Tuning a nanobody against a colicin-like immunity protein

The starting design is a nanobody that sits across a helix and the following loop of its target, the self-protective colicin-like immunity protein from Bacteroidota. All structures and outcomes here come from computation, not measurement.

Target sequence: MNKTIEQLKGLLAEFFKYYKYKDAVNKIKDLKTSGKLSDEVWDKIKNLINDRDLPKGQALNLVAFDANLPLDEDTEDEAYKWLDLFISNIESNEIIEY

Starting nanobody: DVQLVESGGGLVQPGGSLRLSCAASESTFSERANAWYRQGPGEQRELVAVIFKSGSTLYADSVKGRFTISRDNAKNMVYLLMSNLRPEDTAVYYCNRSVNGPWGQGTQVTVSS

Structure prediction before any mutation:
Amino acid sequence: MNKTIEQLKGLLAEFFKYYKYKDAVNKIKDLKTSGKLSDEVWDKIKNLINDRDLPKGQALNLVAFDANLPLDEDTEDEAYKWLDLFISNIESNEIIEY
Amino acid sequence: DVQLVESGGGLVQPGGSLRLSCAASESTFSERANAWYRQGPGEQRELVAVIFKSGSTLYADSVKGRFTISRDNAKNMVYLLMSNLRPEDTAVYYCNRSVNGPWGQGTQVTVSS
Repeated sequence: MNKTIEQLKGLLAEFFKYYKYKDAVNKIKDLKTSGKLSDEVWDKIKNLINDRDLPKGQALNLVAFDANLPLDEDTEDEAYKWLDLFISNIESNEIIEY
Repeated sequence: DVQLVESGGGLVQPGGSLRLSCAASESTFSERANAWYRQGPGEQRELVAVIFKSGSTLYADSVKGRFTISRDNAKNMVYLLMSNLRPEDTAVYYCNRSVNGPWGQGTQVTVSS
């Protein structure tokens, strides 16, 4: 199992099960600012998502059960759209909710 | 303005079964995913099962093989058939079509000897 996938699962589950979207995003930004989420780990997570390297079906499972959000569509494309927006929100000054 | 009403909960012994029902006031069931969540004592509300627009399903690992989500679009109903119930399944169960939509009162399931 890819260590980066487990790190992404942990990041999503730790915050999106307990906080509303905007609060969860802000807490992850705080982890980056404090250095608890390293640039190296974050870059690997971004590459995993950008390259669509999750095993088949796992993007949908991550969003449903680790981010606690069952999307309306059961497609990998829709799950990756959510993940793409998540990445963008962490790196930007504004948060756009899905 | 969709109203979702959960029912079918109750007190059951371990190993027992229950079928939960969720009635919706609007007829766009097939255009949305439908889901069951549960919230146990002192826990956060967590996704248990989802049925997508396509009819495909996903389950939390803790309930795979024991729970079945289904729907009847003609009746605007979503169901959760729970089998081989365990004490850790004790929770208030909620149905919802959107994580951000209003939550109903839920239906209490208590699994106890």

Numbering runs sequentially along each chain, not by an antibody scheme, and mutations are always in the nanobody. Its CDR1 and CDR2 meet the target's acidic D72, E73 and D74. Its framework residue L47 lies against the target's A64, F65 and P70, while the backbones of its R45 and L47 hydrogen-bond to the target's N68.

The nanobody's K53 forms a salt bridge with the target's E73 and a backbone hydrogen bond with D72, and its S54 hydrogen-bonds to the target's D74. Would K53R+S54D be predicted to mature affinity? No, predicted affinity erodes sharply, and the model cannot place the nanobody reliably. An aspartate beside D74 probably brings repulsion, though the arginine may share the blame.

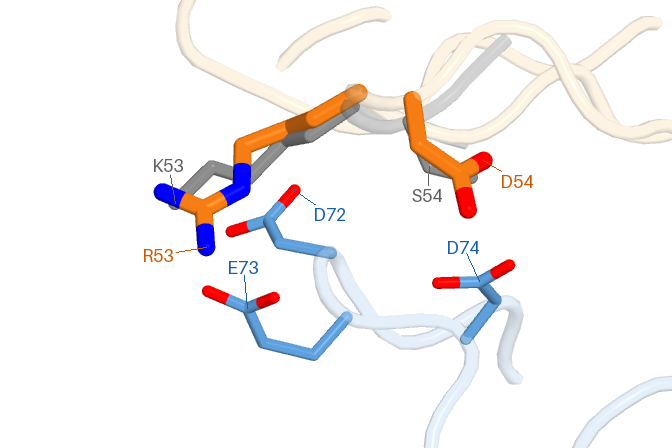
K53R+S54D laid onto the earlier pose near D72, E73 and D74, with old side chains gray, new ones orange and target residues blue. These views use one predicted model apiece and draw its polar contacts as dashes; the text counts only contacts that most of the models share.

In CDR1, R32 makes a salt bridge with the target's D72, and in CDR2, V50 rests on the target's P70. Is R32K+V50A worth synthesizing for tighter binding? No, it is predicted to bind worse. K32 still touches D72 but loses the bridge, and A50 stays on P70. The nanobody's Y37 gains a hold on the target's N68, while its F52 and K53 lose packing along the acidic loop, which may be the greater cost.

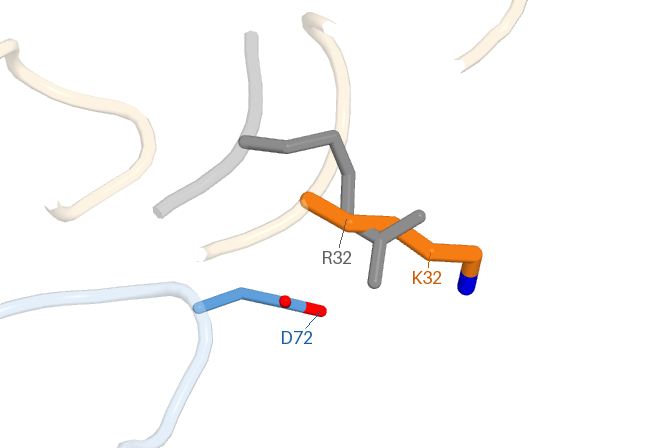
R32K beside the target's D72.

Besides R32 and its bridge, the next design changes L58, which lies on the target's L60 and F65, and two CDR3 residues: R97, with no steady contact, and V99, which grazes the target's N68. Following R32D+L58W+R97N+V99Q, how does predicted binding compare with the running best? It is far worse, with no dependable pose. Charge reversal opposite D72 is a likely cause, and tryptophan may crowd the helix.

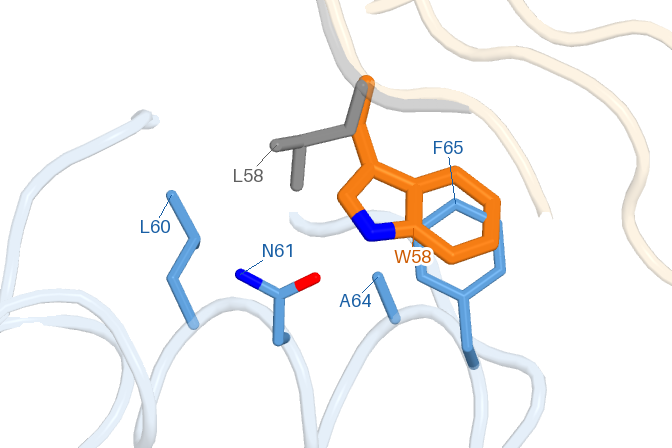
L58W laid onto the earlier pose, by the target's L60, N61, A64 and F65.

CDR2's F52 covers the target's L60, L71, E73 and D74, near where L58 meets the helix. Would F52Y+L58K be a step backward in the predictions? No, it is a step forward and becomes the running best. Y52 keeps the same neighbors, while K58 retains L60 and F65 and adds a hydrogen bond to the target's N61. Lysine plausibly suits this spot because its carbon chain covers greasy residues while its tip reaches a polar one, though either mutation could contribute.

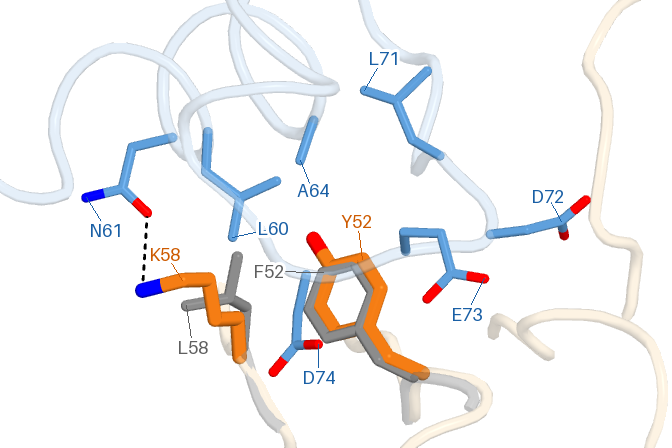
F52Y+L58K among the target's L60, N61, A64 and L71 through D74.

The nanobody's T28 has no steady contact, its A35 and S98 just brush the target's P70 and L69 respectively, and its S56 hydrogen-bonds to the target's D74. Would T28I+A35M+S56G+S98R count as affinity-maturing in the model? Yes, predicted affinity improves, and all four mutations join the running best. M35 now nestles against P70, G56 gives up the hydrogen bond, and I28 and R98 make no lasting contact. Fuller coverage of the proline is an appealing explanation, but it is not tested separately.

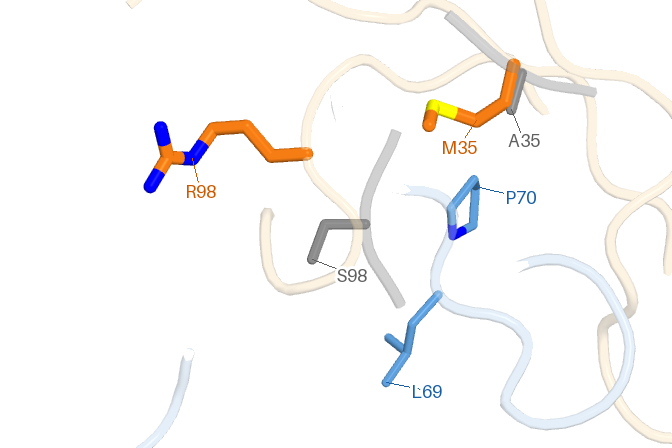
A35M and S98R near the target's L69 and P70.

In this new running best, Y52 lies along the target's L71, E73 and D74, and V99 sits against the target's L69. Is Y52F+V99G worth making if the goal is tighter binding? No, the model expects it to bind worse. F52 keeps those contacts and adds L60, but G99 scarcely reaches L69, and the nanobody's Y37 loses its packing with the target's N68. The loss of valine's nonpolar bulk may matter, as may the missing hydroxyl.

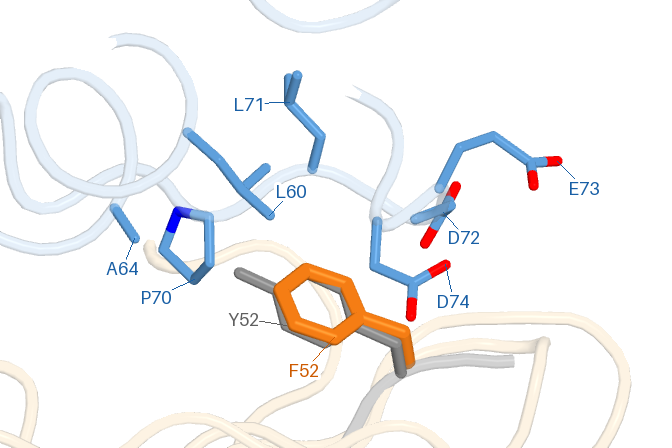
Y52F with the target's L60, A64 and P70 through D74.

V50 and V99 cover the target's P70 and L69, while G56 and Y59 only skim the target's D74 and F65. After V50R+G56D+Y59L+V99K, how does modelled binding compare? It is much worse than the running best, and no trustworthy pose emerges. Putting charges against nonpolar residues and an acid near D74 could each be costly.

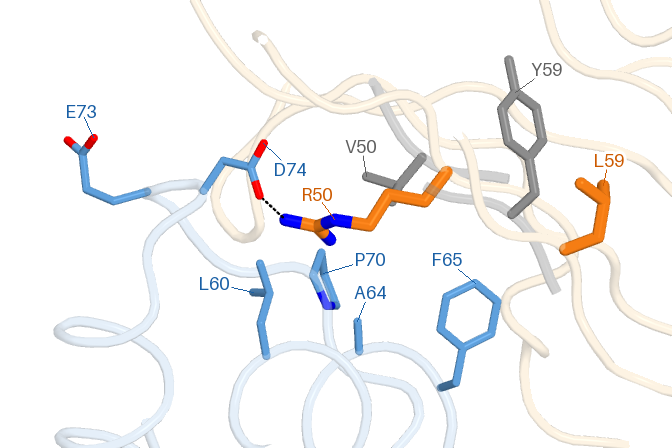
V50R and Y59L near the target's L60, A64, F65, P70, E73 and D74.

Within CDR2, Y52 and K53 engage the target's acidic loop, G56 sits at its edge, and K58 bonds to the target's N61. Would Y52L+K53L+G56V+K58I set predicted binding back? Yes, severely, leaving no convincing placement. These aliphatic side chains can supply neither the salt bridge to E73 nor the hydrogen bond to N61, which probably outweighs any added hydrophobic contact.

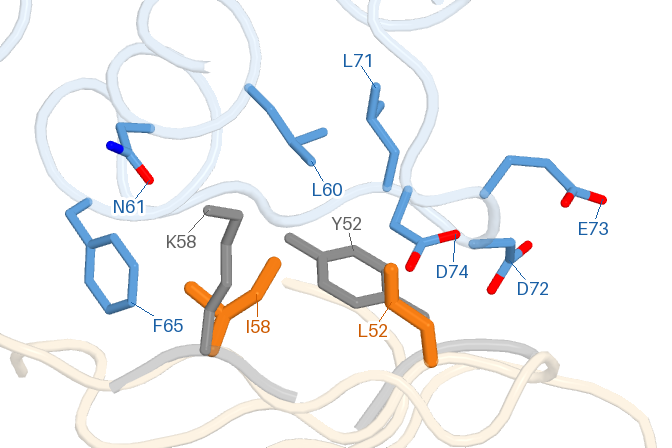
Y52L and K58I laid onto the earlier pose, by the target's L60, N61, F65 and L71 through D74.

A33 fits against the target's D72 and hydrogen-bonds to it through the backbone, while V50, K53 and S54 meet the target's P70, E73 and D74 respectively. Is A33N+V50S+K53H+S54R expected to mature affinity? No, predicted affinity falls steeply and the pose is unresolved. Histidine is shorter than lysine and mostly neutral, so it may miss the bridge, and arginine may be too large at 54 despite its complementary charge.

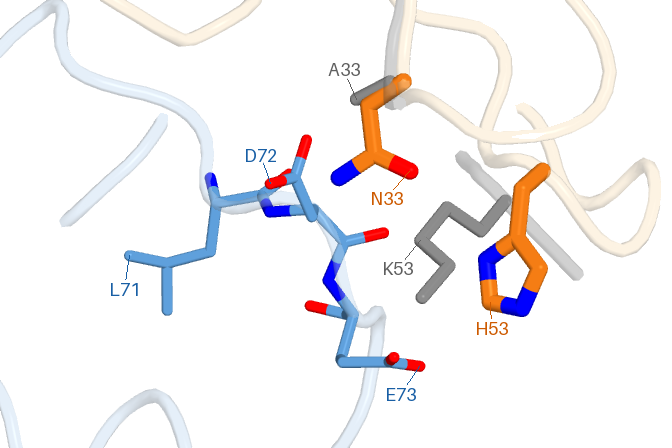
K53H and A33N laid onto the earlier pose, by the target's L71, D72 and E73.

At the margins, G56 lightly touches the target's D74, and CDR3's N100 lightly touches the target's L69 and E97. Does G56Y+N100K merit synthesis for tighter binding? No, it is predicted to bind worse. Y56 leans on D74 and the nanobody's R98 reaches the target's L71, while K100 finds no steady partner. These contacts do not readily explain the decline.

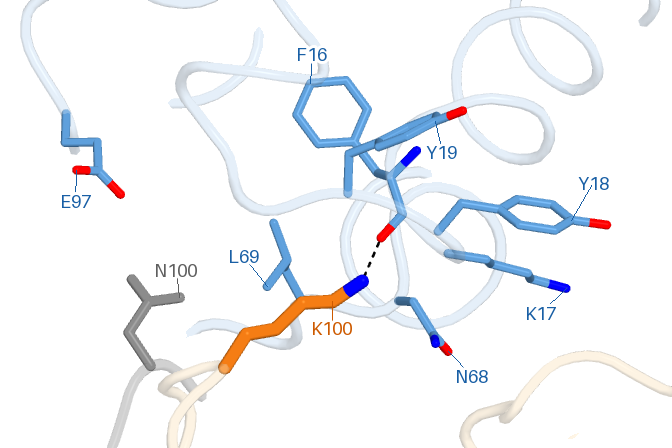
N100K near the target's K17, Y18, N68, L69 and E97.

R32 and Y52 hold the target's acidic loop, K58 spans the target's L60, N61 and F65, and V99 covers its L69. With R32Y+Y52K+K58V+V99M, how does computed binding compare with the running best? It is far worse, and the docking becomes uncertain. Giving up the D72 bridge, the ring at 52 and the N61 bond together is probably too much.

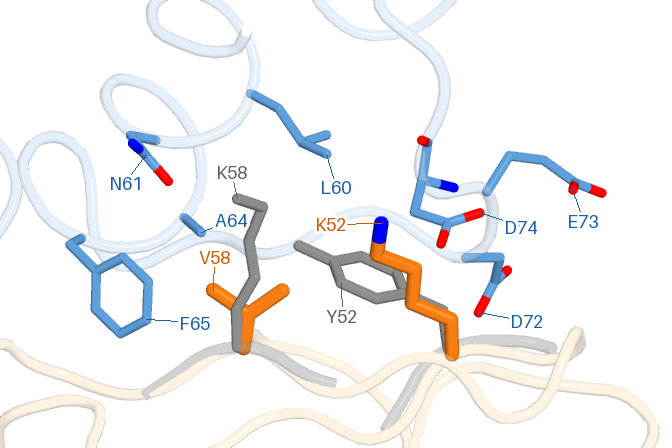
Y52K and K58V laid onto the earlier pose, by the target's L60, N61, F65 and D72 through D74.

R32, K53 and S54 pair with the target's D72, E73 and D74 in turn, and Y59 grazes the target's F65. Would R32H+K53D+S54T+Y59D be a predicted step backward? Yes, a large one, with no reliable pose. Aspartate at 53 would face E73 with a like charge, making it the leading suspect.

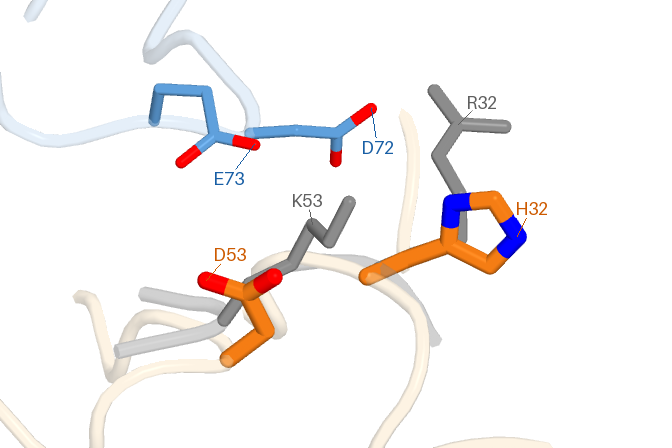
K53D and R32H laid onto the earlier pose, by the target's D72 and E73.

A33 sits snugly at the target's D72, V50 at its P70, Y52 along its L71, E73 and D74, and V99 at its L69. Would the model call A33Y+V50I+Y52F+V99Y affinity-maturing? No, predicted affinity drops heavily and the complex is left in doubt. Three positions grow at once, so crowding is plausible, especially where tyrosine replaces alanine.

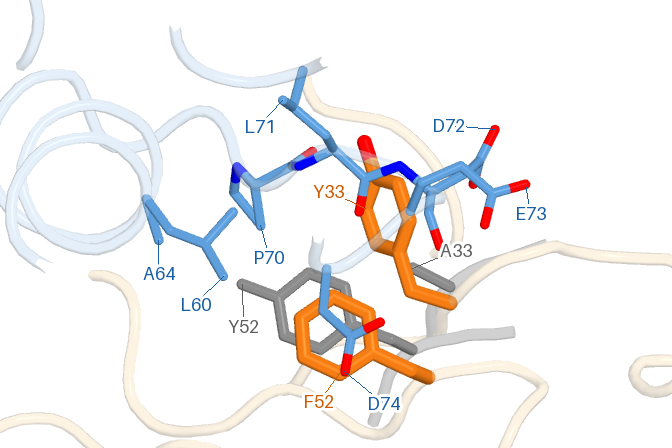
Y52F and A33Y laid onto the earlier pose, by the target's L60, A64 and P70 through D74.

K53 and K58 reach the target's E73 and N61, while Y59 brushes the target's F65 and V99 meets its L69. Is K53R+K58Y+Y59W+V99Y worth synthesizing for a tighter hold? No, it is expected to bind much worse, and the model settles on no credible pose. The larger aromatics may not fit. Both designs with K53R fare badly, hinting that charge alone is not enough there, but each carries other mutations.

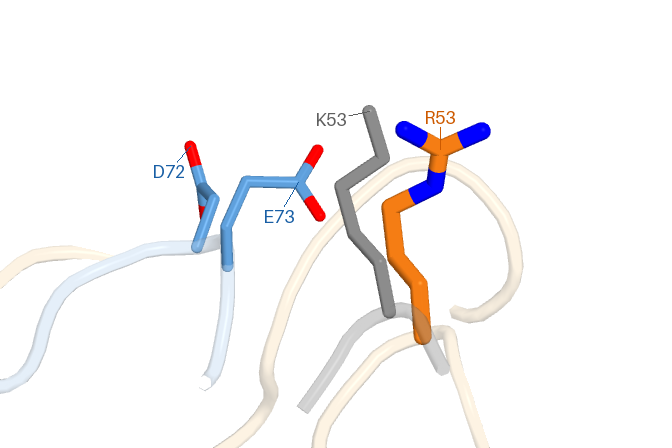
K53R laid onto the earlier pose, by the target's D72 and E73.

R32 bridges to the target's D72, Y52 lines the same loop, and V99 and N100 sit by the target's L69. Following R32H+Y52F+V99G+N100D, how does predicted binding compare? It is comparable, and the running best stays. H32 hydrogen-bonds to D72, F52 adds the target's L60, and G99 and D100 have no steady contacts. The nanobody's A33 loses its packing with D72, but its R98 now bonds to the target's P70 backbone and lies against L71 and D72. Since Y52F+V99G alone is worse, R32H, N100D or both apparently compensate, perhaps through R98.

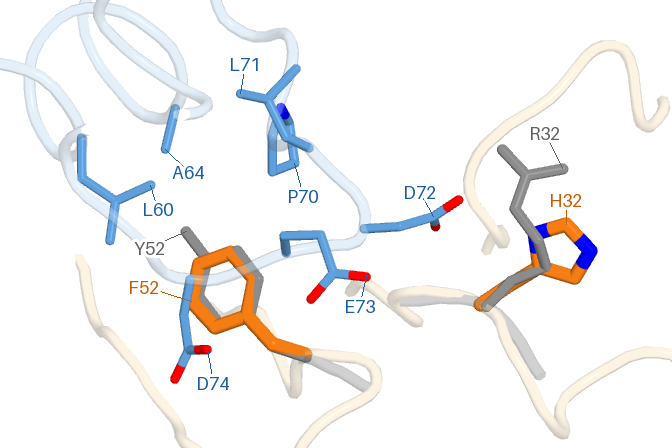
Y52F and R32H with the target's L60, A64 and P70 through D74.

A33 makes its backbone hydrogen bond to the target's D72, with Y52 on that loop and V99 and N100 near the target's L69. Would A33P+Y52F+V99G+N100D be a step backward? Yes, predicted binding worsens greatly, with no secure pose. The other three mutations are tolerated alongside R32H, so suspicion falls on proline, which lacks a backbone NH and could distort CDR1. The comparison is imperfect because position 32 also differs.

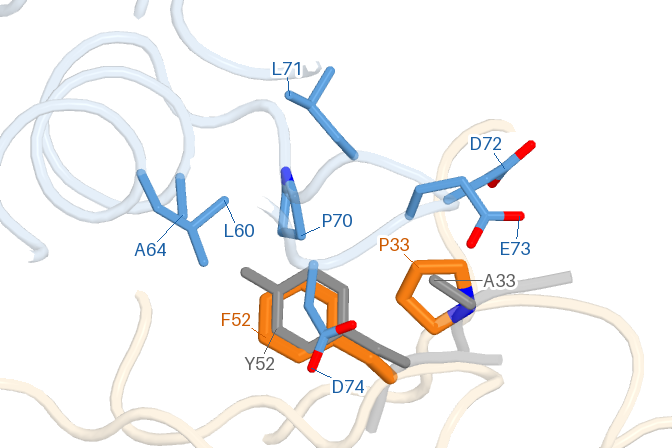
Y52F and A33P laid onto the earlier pose, by the target's L60, A64 and P70 through D74.

The best design overall carries T28I+A35M+F52Y+S56G+L58K+S98R. It is predicted to bind far better than the start, with moderate confidence in its interface.

Final nanobody: DVQLVESGGGLVQPGGSLRLSCAASESIFSERANMWYRQGPGEQRELVAVIYKSGGTKYADSVKGRFTISRDNAKNMVYLLMSNLRPEDTAVYYCNRRVNGPWGQGTQVTVSS

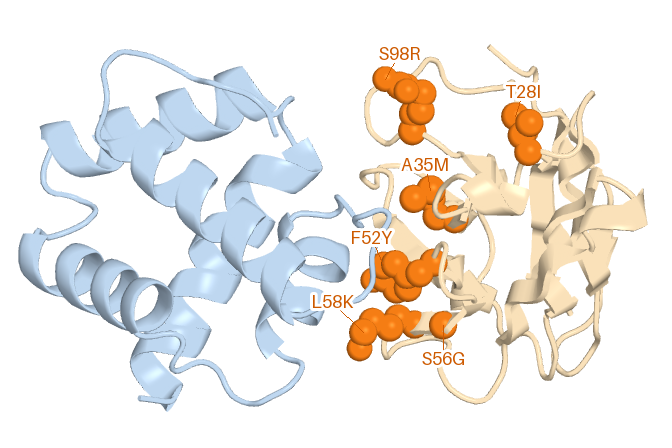
The final complex, with the target pale blue, the nanobody pale orange and side chains that differ from the start as orange spheres.

Against the target's acidic D72, E73 and D74, the predictions favor a nanobody with arginine at 32 (histidine can serve in one combination), a small alanine at 33 with its backbone bond intact, an aromatic ring at 52, lysine at 53 and serine at 54. The target's L69 and P70 suit moderate nonpolar side chains, namely M35, V50 and V99. Along the helix, the nanobody's K58 covers the target's L60 and F65 while bonding to N61. The framework completes the interface, with Y37, R45 and L47 at the target's N68, L47 and A60 on its F65, and Q44 on its Y18.

The predictions disfavor acids at nanobody positions 32, 53, 54 and 56, proline or larger residues at 33, and swapping the CDR2 lysines for hydrophobic side chains. Because every design changes several residues at once, these preferences are inferences from combinations.